Designing a nanobody against a TlpA family disulfide reductase

How do you grip a protein surface where oily and charged side chains sit side by side? Covering the oily ones is usually favorable, but covering a charge strips away its water, and the binder has to offer a polar partner in exchange. That is the problem at this site on a TlpA family protein disulfide reductase from a Rikenellaceae bacterium. All structures and binding outcomes here come from computation, and none has been measured.

The target sequence: MKHRLIHMLVCTLTAMSLAGCIESQDPTYEQTTRVHVGDLAPAFVVETLDDQTISLDDLRGRVVLLTFFSSACPDCHAQFEHIKSRITAFDSSKFRFLPIARNEKRATVEQFRLENGYTFDMGFDPEGEIYALYATRYVPRNYLIDSDGRAISISAEPTPAQLDALLSTITEITK

The starting nanobody: DVQLQASGGGSVQAGGSLRLSCVASQNISIFLYMGWYRQVPGSQRERVALIAPGVIDYAGSVEGRFTISRDNAKNSIYLQMNNLKPEDSAVYYCRATLRRGYWGQGTQVTVSS

Folding the sequences together gives this model.
Amino acid sequence: MKHRLIHMLVCTLTAMSLAGCIESQDPTYEQTTRVHVGDLAPAFVVETLDDQTISLDDLRGRVVLLTFFSSACPDCHAQFEHIKSRITAFDSSKFRFLPIARNEKRATVEQFRLENGYTFDMGFDPEGEIYALYATRYVPRNYLIDSDGRAISISAEPTPAQLDALLSTITEITK
Amino acid sequence: DVQLQASGGGSVQAGGSLRLSCVASQNISIFLYMGWYRQVPGSQRERVALIAPGVIDYAGSVEGRFTISRDNAKNSIYLQMNNLKPEDSAVYYCRATLRRGYWGQGTQVTVSS
């Protein structure tokens, strides 16, 4: 994508009319997701730090929280800190947390997990091809995928209250 | 096992065009996604284009100039490269993912100024 489309659009305010030409801002989170509520979540295969090869299709029957992140992302770290104790408490026969580091090699993601003391498994997407199925820009991104494989909640850079609401939703649909 | 055969590289002057082809040994409809990557010696591979059901994605540096396409009948994907620039010079690889990632052999693209 050519990002020089932010142009100083020359707009003259004449005495007889207003021609407001405001230069475009960076795309929004909504403009950059490829997956929307109701969509079948794109299939993928991901390798994880715990030496698993996970196919999204093999997780049918479980609710999946798919979180794209980067190890250098402060908002991603804040999200993990907020959810870490609750996210590991769900029944694994009904729920899977699947954080995936975009554009990062295994070693980087392994160091990130170690340095922060996280206990949950993490996938790595060093070429960014899994991320590209879901979005074009920005992390963190959360895709809540129901047991039939459809996206039912999508959030980016959620507030703590939005994270609490997400966890409550997971509780309700995994009963 | 899966074999991918990439071809169509060559030398061209800046502003020119090339079309890369990647033929799979299996029906390409089985793959979750396929794509084109490129690598300059000493650098990491760079994803250039990705194709999947309902999704086509390009690197920002090639968008508007390159087009990825798929022909299931010929078990092939293609990369049409227009308005080539010297910085597009690289070895180009095709990739396909099923239970793991598979790579084709590279095909050299050289763009002279």
């Amino acid at each position: 994508m050519k990002h020089r489309l932010i142009h100083m659009l020359v707009c003259t305010l004449t005495a007889m009319s207003l021609a407001g030409c405001i230069e475009s801002q960076d795309p929004t989170y909504e403009q950059t997701t490829r997956v929307h509520v109701g969509d079948l979540a794109p299939a993928f295969v991901v390798e994880t730090l715990d030496d698993q090869t996970i196919s999204l299709d093999d997780l049918r029957g479980r609710v999946v929280l798919l979180t794209f992140f980067s190890s250098a992302c402060p908002d991603c770290h804040a999200q993990f800190e907020h959810i870490k104790s609750r996210i590991t408490a769900f029944d694994s026969s009904k729920f899977r947390f699947l954080p995936i580091a975009r554009n990062e090699k295994r070693a980087t993601v392994e160091q990130f997990r170690l340095e922060n003391g996280y206990t949950f498994d993490m996938g790595f997407d060093p070429e960014g091809e899994i991320y590209a199925l879901y979005a074009t820009r920005y992390v963190p991104r959360n895709y809540l995928i129901d047991s039939d494989g459809r996206a039912i909640s999508i959030s980016a850079e959620p507030t703590p209250a939005q994270l609490d609401a997400l966890l409550s939703t997971i509780t309700e649909i995994t009963k | 096992d899966v074999q991918l055969q990439a071809s169509g590289g060559g030398s061209v002057q800046a502003g020119g065009s090339l079309r890369l082809s990647c033929v799979a040994s299996q029906n390409i409809s089985i793959f979750l996604y396929m794509g084109w990557y490129r690598q300059v010696p000493g650098s990491q591979r760079e994803r250039v284009a990705l194709i999947a059901p309902g999704v086509i994605d390009y690197a920002g540096s090639v968008e508007g100039r390159f087009t990825i396409s798929r022909d299931n009948a010929k078990n092939s994907i293609y990369l049409q490269m227009n308005n080539l620039k010297p910085e597009d010079s690289a070895v180009y690889y095709c990739r396909a993912t099923l239970r793991r990632g598979y790579w084709g052999q590279g095909t050299q693209v050289t763009v002279s100024s």

Residues are numbered sequentially along each chain, without an antibody numbering scheme. The site combines loop residues of the target, including Arg34, Ala43, Phe44 and Glu127, with a helix carrying Glu129, Ala132 and Leu133. The nanobody meets it with both its framework and its three variable loops, the CDRs. Each variant is built on the best design so far and compared with it.

Predicted affinity for the target after Y33H is sharply reduced. The binder's Tyr33, in CDR1, lies against the target's Phe44, Glu129 and Leu133, and with histidine the complex has no reliable modelled arrangement. A smaller, more polar ring probably covers those two hydrophobic residues poorly.

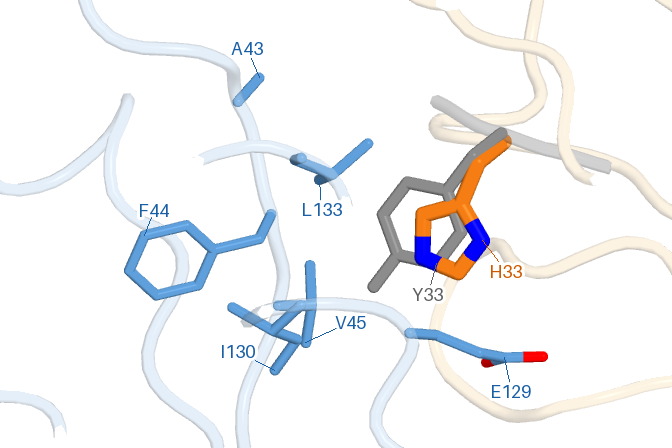
Y33H near the target's Phe44, Glu129 and Leu133, with the old side chain gray, the new one orange and target residues blue. Here and below, any dashes link polar atoms that lie close in one sampled model; a bond that most other predictions lack is treated as absent in the text.

As a result of G101A, predicted affinity increases. Neither glycine nor alanine at this CDR3 position keeps contact with the target. Elsewhere, the binder's Tyr37 gains packing against the target's Glu129, while the binder's Arg47 loses it. Alanine may steady the loop, though the contacts do not establish that. G101A is carried forward.

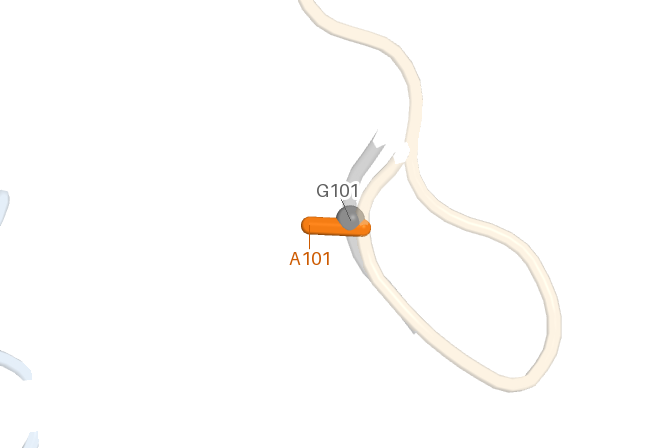
G101A, with no target residue close enough to be drawn.

Binding after L98F and R99G is expected to be much weaker. In the binder's CDR3, Leu98 grazes the target's Val45 and Arg99 forms a salt bridge with the target's Asp58. The variant yields no trustworthy binding geometry. Added bulk, lost charge or a floppier backbone could each contribute, and this pair cannot separate them.

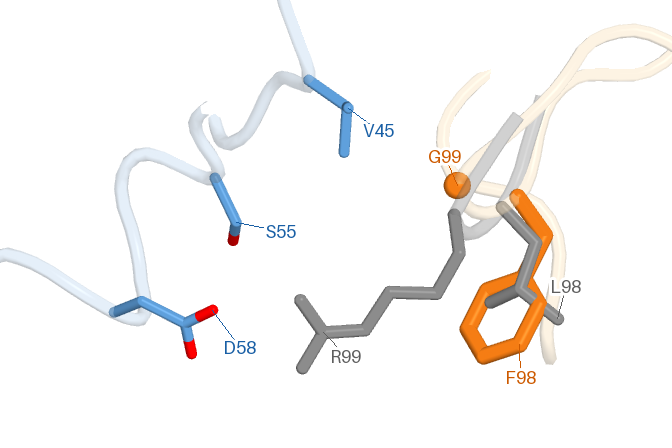
L98F and R99G with the target's Val45, Ser55 and Asp58.

If R99Y is tested, it should come out about level with the best design so far. Tyrosine gives up the Asp58 salt bridge and only brushes the target's Val45 and Thr53. Two hydrogen bonds appear elsewhere, from the binder's Arg47 to the backbone of the target's Gly128, and from the binder's Ile56 backbone to the target's Arg34. These may compensate, or the bridge may be worth little. Arg99 stays.

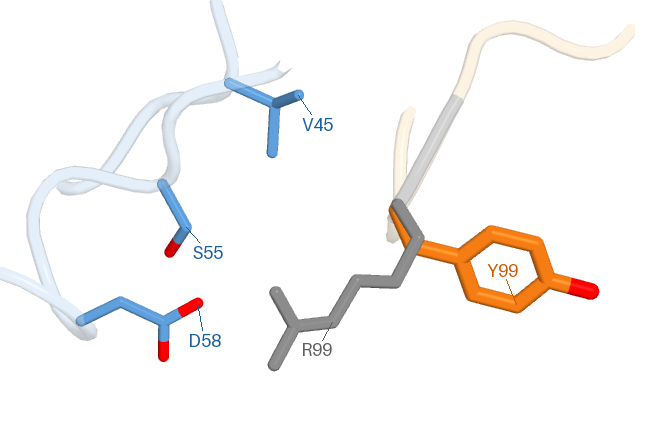
R99Y with the target's Val45, Ser55 and Asp58.

With P53D on the binder, computed affinity rises above that of the best design so far. This CDR2 position has no lasting contact with the target as either proline or aspartate, so contacts do not explain the gain. Releasing proline's backbone constraint might help the loop settle. P53D joins G101A.

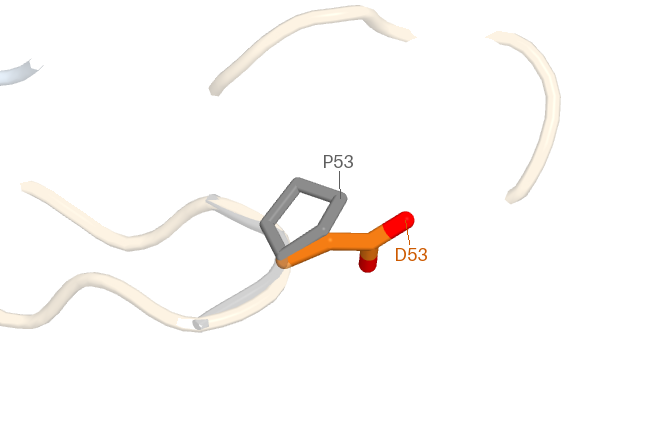
P53D, with no target residue near enough to show.

Modelled affinity after L32I and R99S falls steeply. The binder's Leu32, in CDR1, rests on the target's Ala43 and Phe44. Isoleucine keeps both and adds Val45, while Ser99 loses the Asp58 bridge and just skims Val45. Touching more residues need not mean fitting better. Isoleucine's branch near the backbone may be awkward here, but neither mutation is isolated.

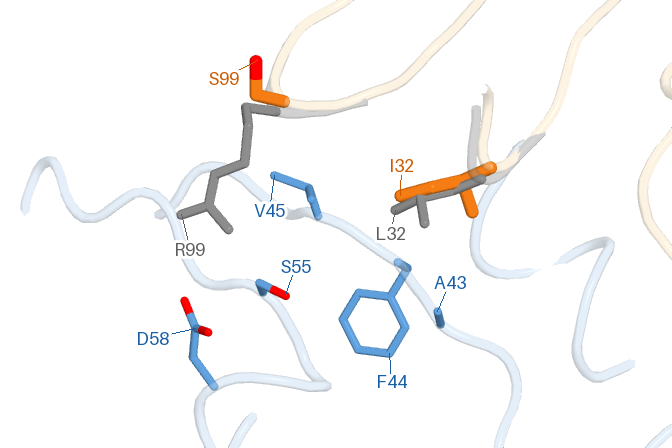
L32I and R99S with the target's Ala43, Phe44, Val45 and Asp58.

As a result of R95Y, predicted affinity decreases greatly. The binder's Arg95, in CDR3, both lies against the target's Glu129 and forms a salt bridge with it. With tyrosine, no dependable complex emerges. The binder crowds around this glutamate, so removing its positive partner probably leaves a partly buried charge unbalanced.

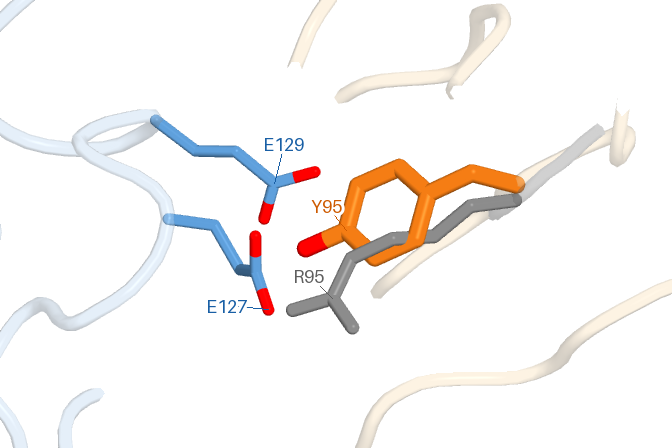
R95Y overlaid on the earlier design's pose, with the target's Glu127 and Glu129.

Binding after Y33R and R99I is predicted to be far weaker. The pair removes the binder's aromatic ring from Phe44, Glu129 and Leu133 on the target, along with its bridge to Asp58, and the placement of the nanobody becomes uncertain. The histidine result makes position 33 the likelier cause, though both positions change here.

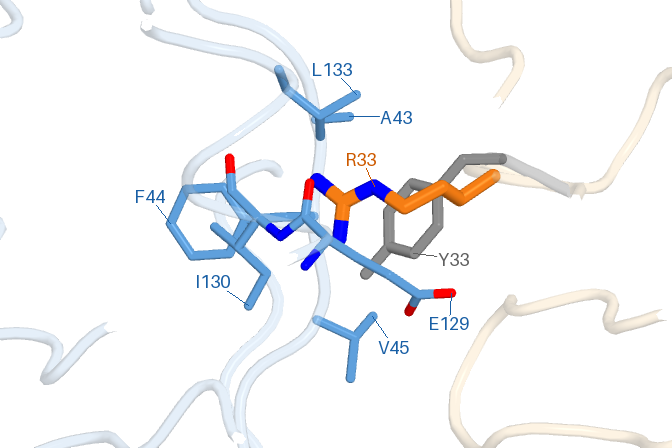
Y33R from this variant, overlaid on the earlier pose near the target's Phe44, Glu129 and Leu133.

If D57Q is tested, it should land far behind the best design so far. The binder's Asp57, in CDR2, sits against the target's Arg34 and Ala132 and forms a salt bridge with the arginine. Glutamine still touches both residues but cannot make the bridge. The negative charge appears to be what matters, although the extra length could also hurt.

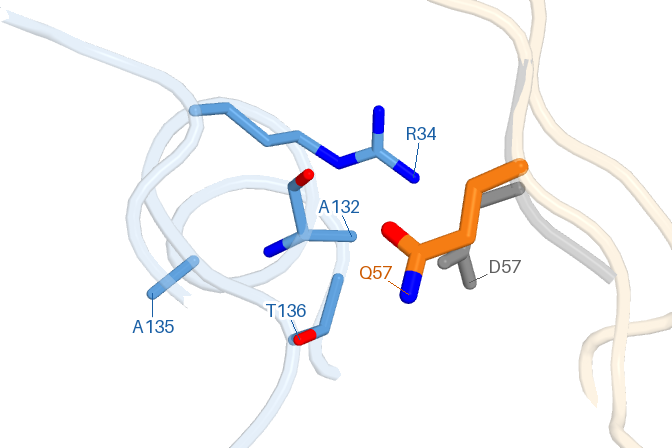
D57Q with the target's Arg34, Ala132, Ala135 and Thr136.

With Y33R alone on the binder, computed affinity drops far below that of the best design so far. Again there is no reliable pose, so this mutation is enough to cause a large loss without R99I. Arginine could in principle pair with the target's Glu129, but it seems a poor substitute for a broad ring against Phe44 and Leu133.

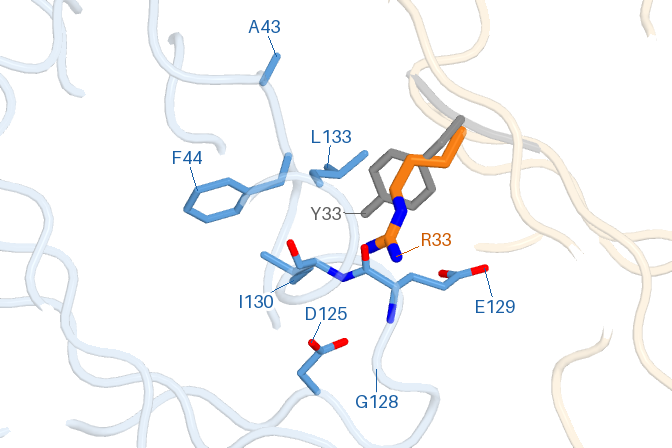
Y33R overlaid on the earlier pose, with the target's Phe44, Asp125, Glu129 and Leu133.

Predicted affinity after L32P and R99S is greatly reduced. The binder's Pro32 keeps contact with the target's Ala43 but loses Phe44. Ser99 trades the Asp58 bridge for glancing contacts with the target's Val45, Glu47 and Thr53. Proline's shorter reach and constrained backbone are plausible causes, but serine's share remains unknown.

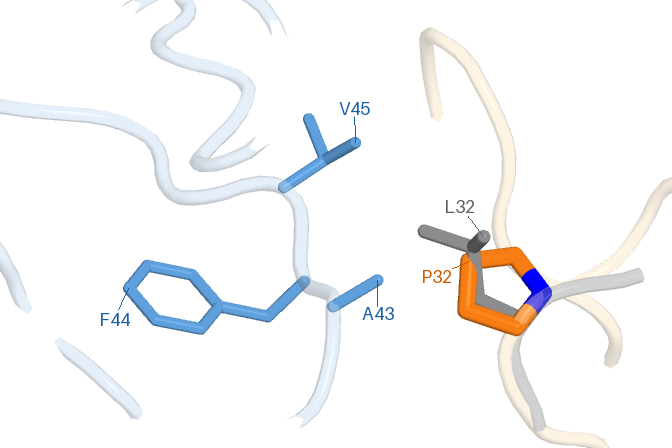
L32P with the target's Ala43, Phe44 and Val45.

As a result of V55T, modelled affinity decreases sharply. The binder's Val55, in CDR2, nestles against the target's Arg34, and threonine does too, so the contacts alone do not account for the loss. The two are nearly the same shape, but threonine replaces a methyl with a hydroxyl. That polar group may be costly to bury against the hydrocarbon part of the arginine.

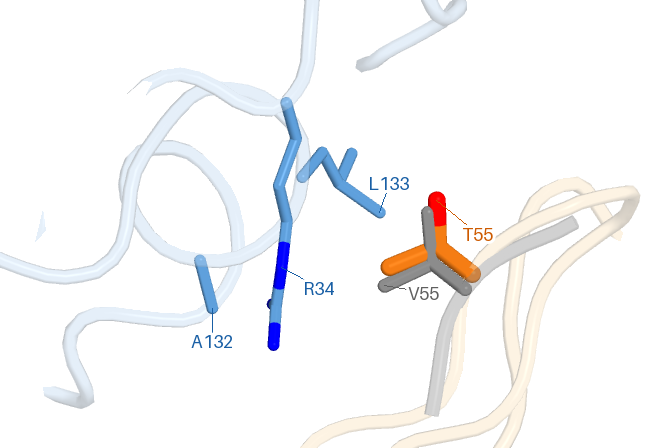
V55T with the target's Arg34, Ala132 and Leu133.

Binding after R99Q is expected to be about the same. Glutamine gives up the bridge to the target's Asp58 and makes only light contact with Val45 and Thr53. Together with the tyrosine result, this suggests that the bridge adds little, perhaps because water competes for both charges. The mutation is not kept.

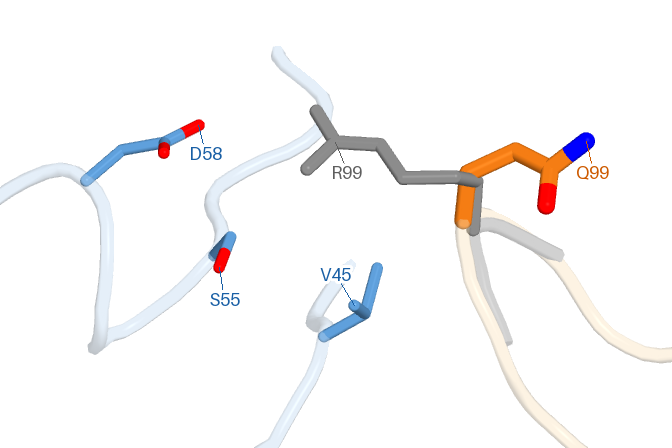
R99Q with the target's Val45, Ser55 and Asp58.

If L32P and R99K are tested together, they should finish well behind the best design so far, by a large margin. This time the binder's Pro32 touches both Ala43 and Phe44, so a missing Phe44 contact cannot be the whole story. Lys99 retains the positive charge but only grazes the target's Glu47 and Thr53. Since position 99 tolerates other substitutions, suspicion falls on replacing Leu32, though that is never tested alone.

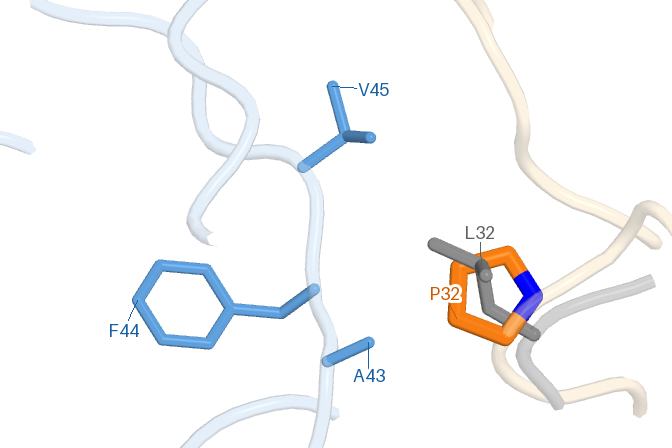
L32P from this variant, beside the target's Ala43, Phe44 and Val45.

With I30Q and R99N on the binder, predicted affinity exceeds that of the best design so far. Position 30, in CDR1, has no stable target contact before or after. Asn99 drops the Asp58 bridge and lightly touches the target's Val45 and Thr53. The contacts offer no clear reason for the gain, and neither mutation can claim it alone. Both are kept.

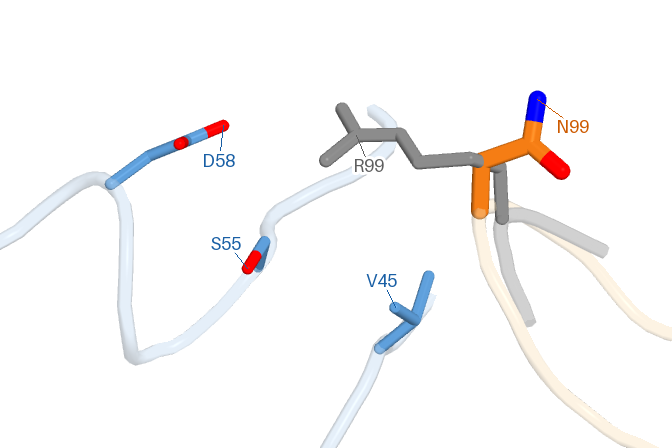
R99N with the target's Val45, Ser55 and Asp58.

The best design overall carries I30Q, P53D, R99N and G101A. It is predicted to bind far better than the start, with a confidently modelled interface.

Its sequence: DVQLQASGGGSVQAGGSLRLSCVASQNISQFLYMGWYRQVPGSQRERVALIADGVIDYAGSVEGRFTISRDNAKNSIYLQMNNLKPEDSAVYYCRATLNRAYWGQGTQVTVSS

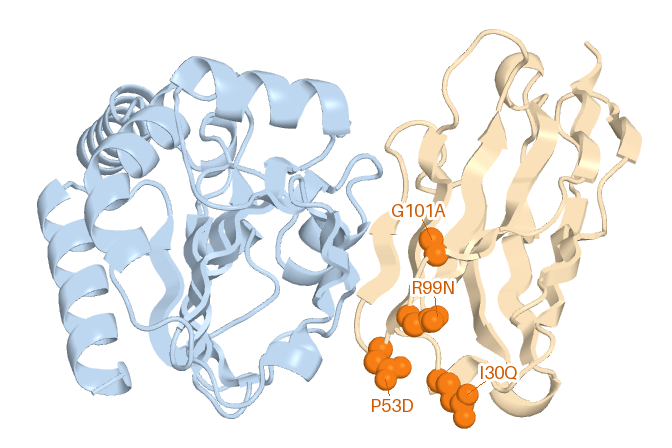
The final complex, with the target pale blue, the binder pale orange and side chains that differ from the start as orange spheres.

For this target, the predictions favor hydrophobic cover combined with well-placed charges. The binder's Tyr33 supplies a large aromatic ring against the target's Phe44, Glu129 and Leu133, with Leu32 alongside on Ala43 and Phe44. The target's Glu129 calls for a positive partner, Arg95, while its Arg34 calls for negative Asp57 and nonpolar Val55. Other binder contacts go untested: Tyr37 hydrogen bonds to Glu129, Arg47 hydrogen bonds to the Glu127 backbone, Leu50 rests on Glu129 and Thr97 on Val45.

The predictions argue against histidine or arginine at binder position 33, neutral replacements at 57 and 95, a hydroxyl at 55 and, less certainly, isoleucine or proline at 32. The salt bridge to the target's Asp58 looks optional. They favor keeping the central contacts intact and exploring loop positions around them, where all the computed gains arise.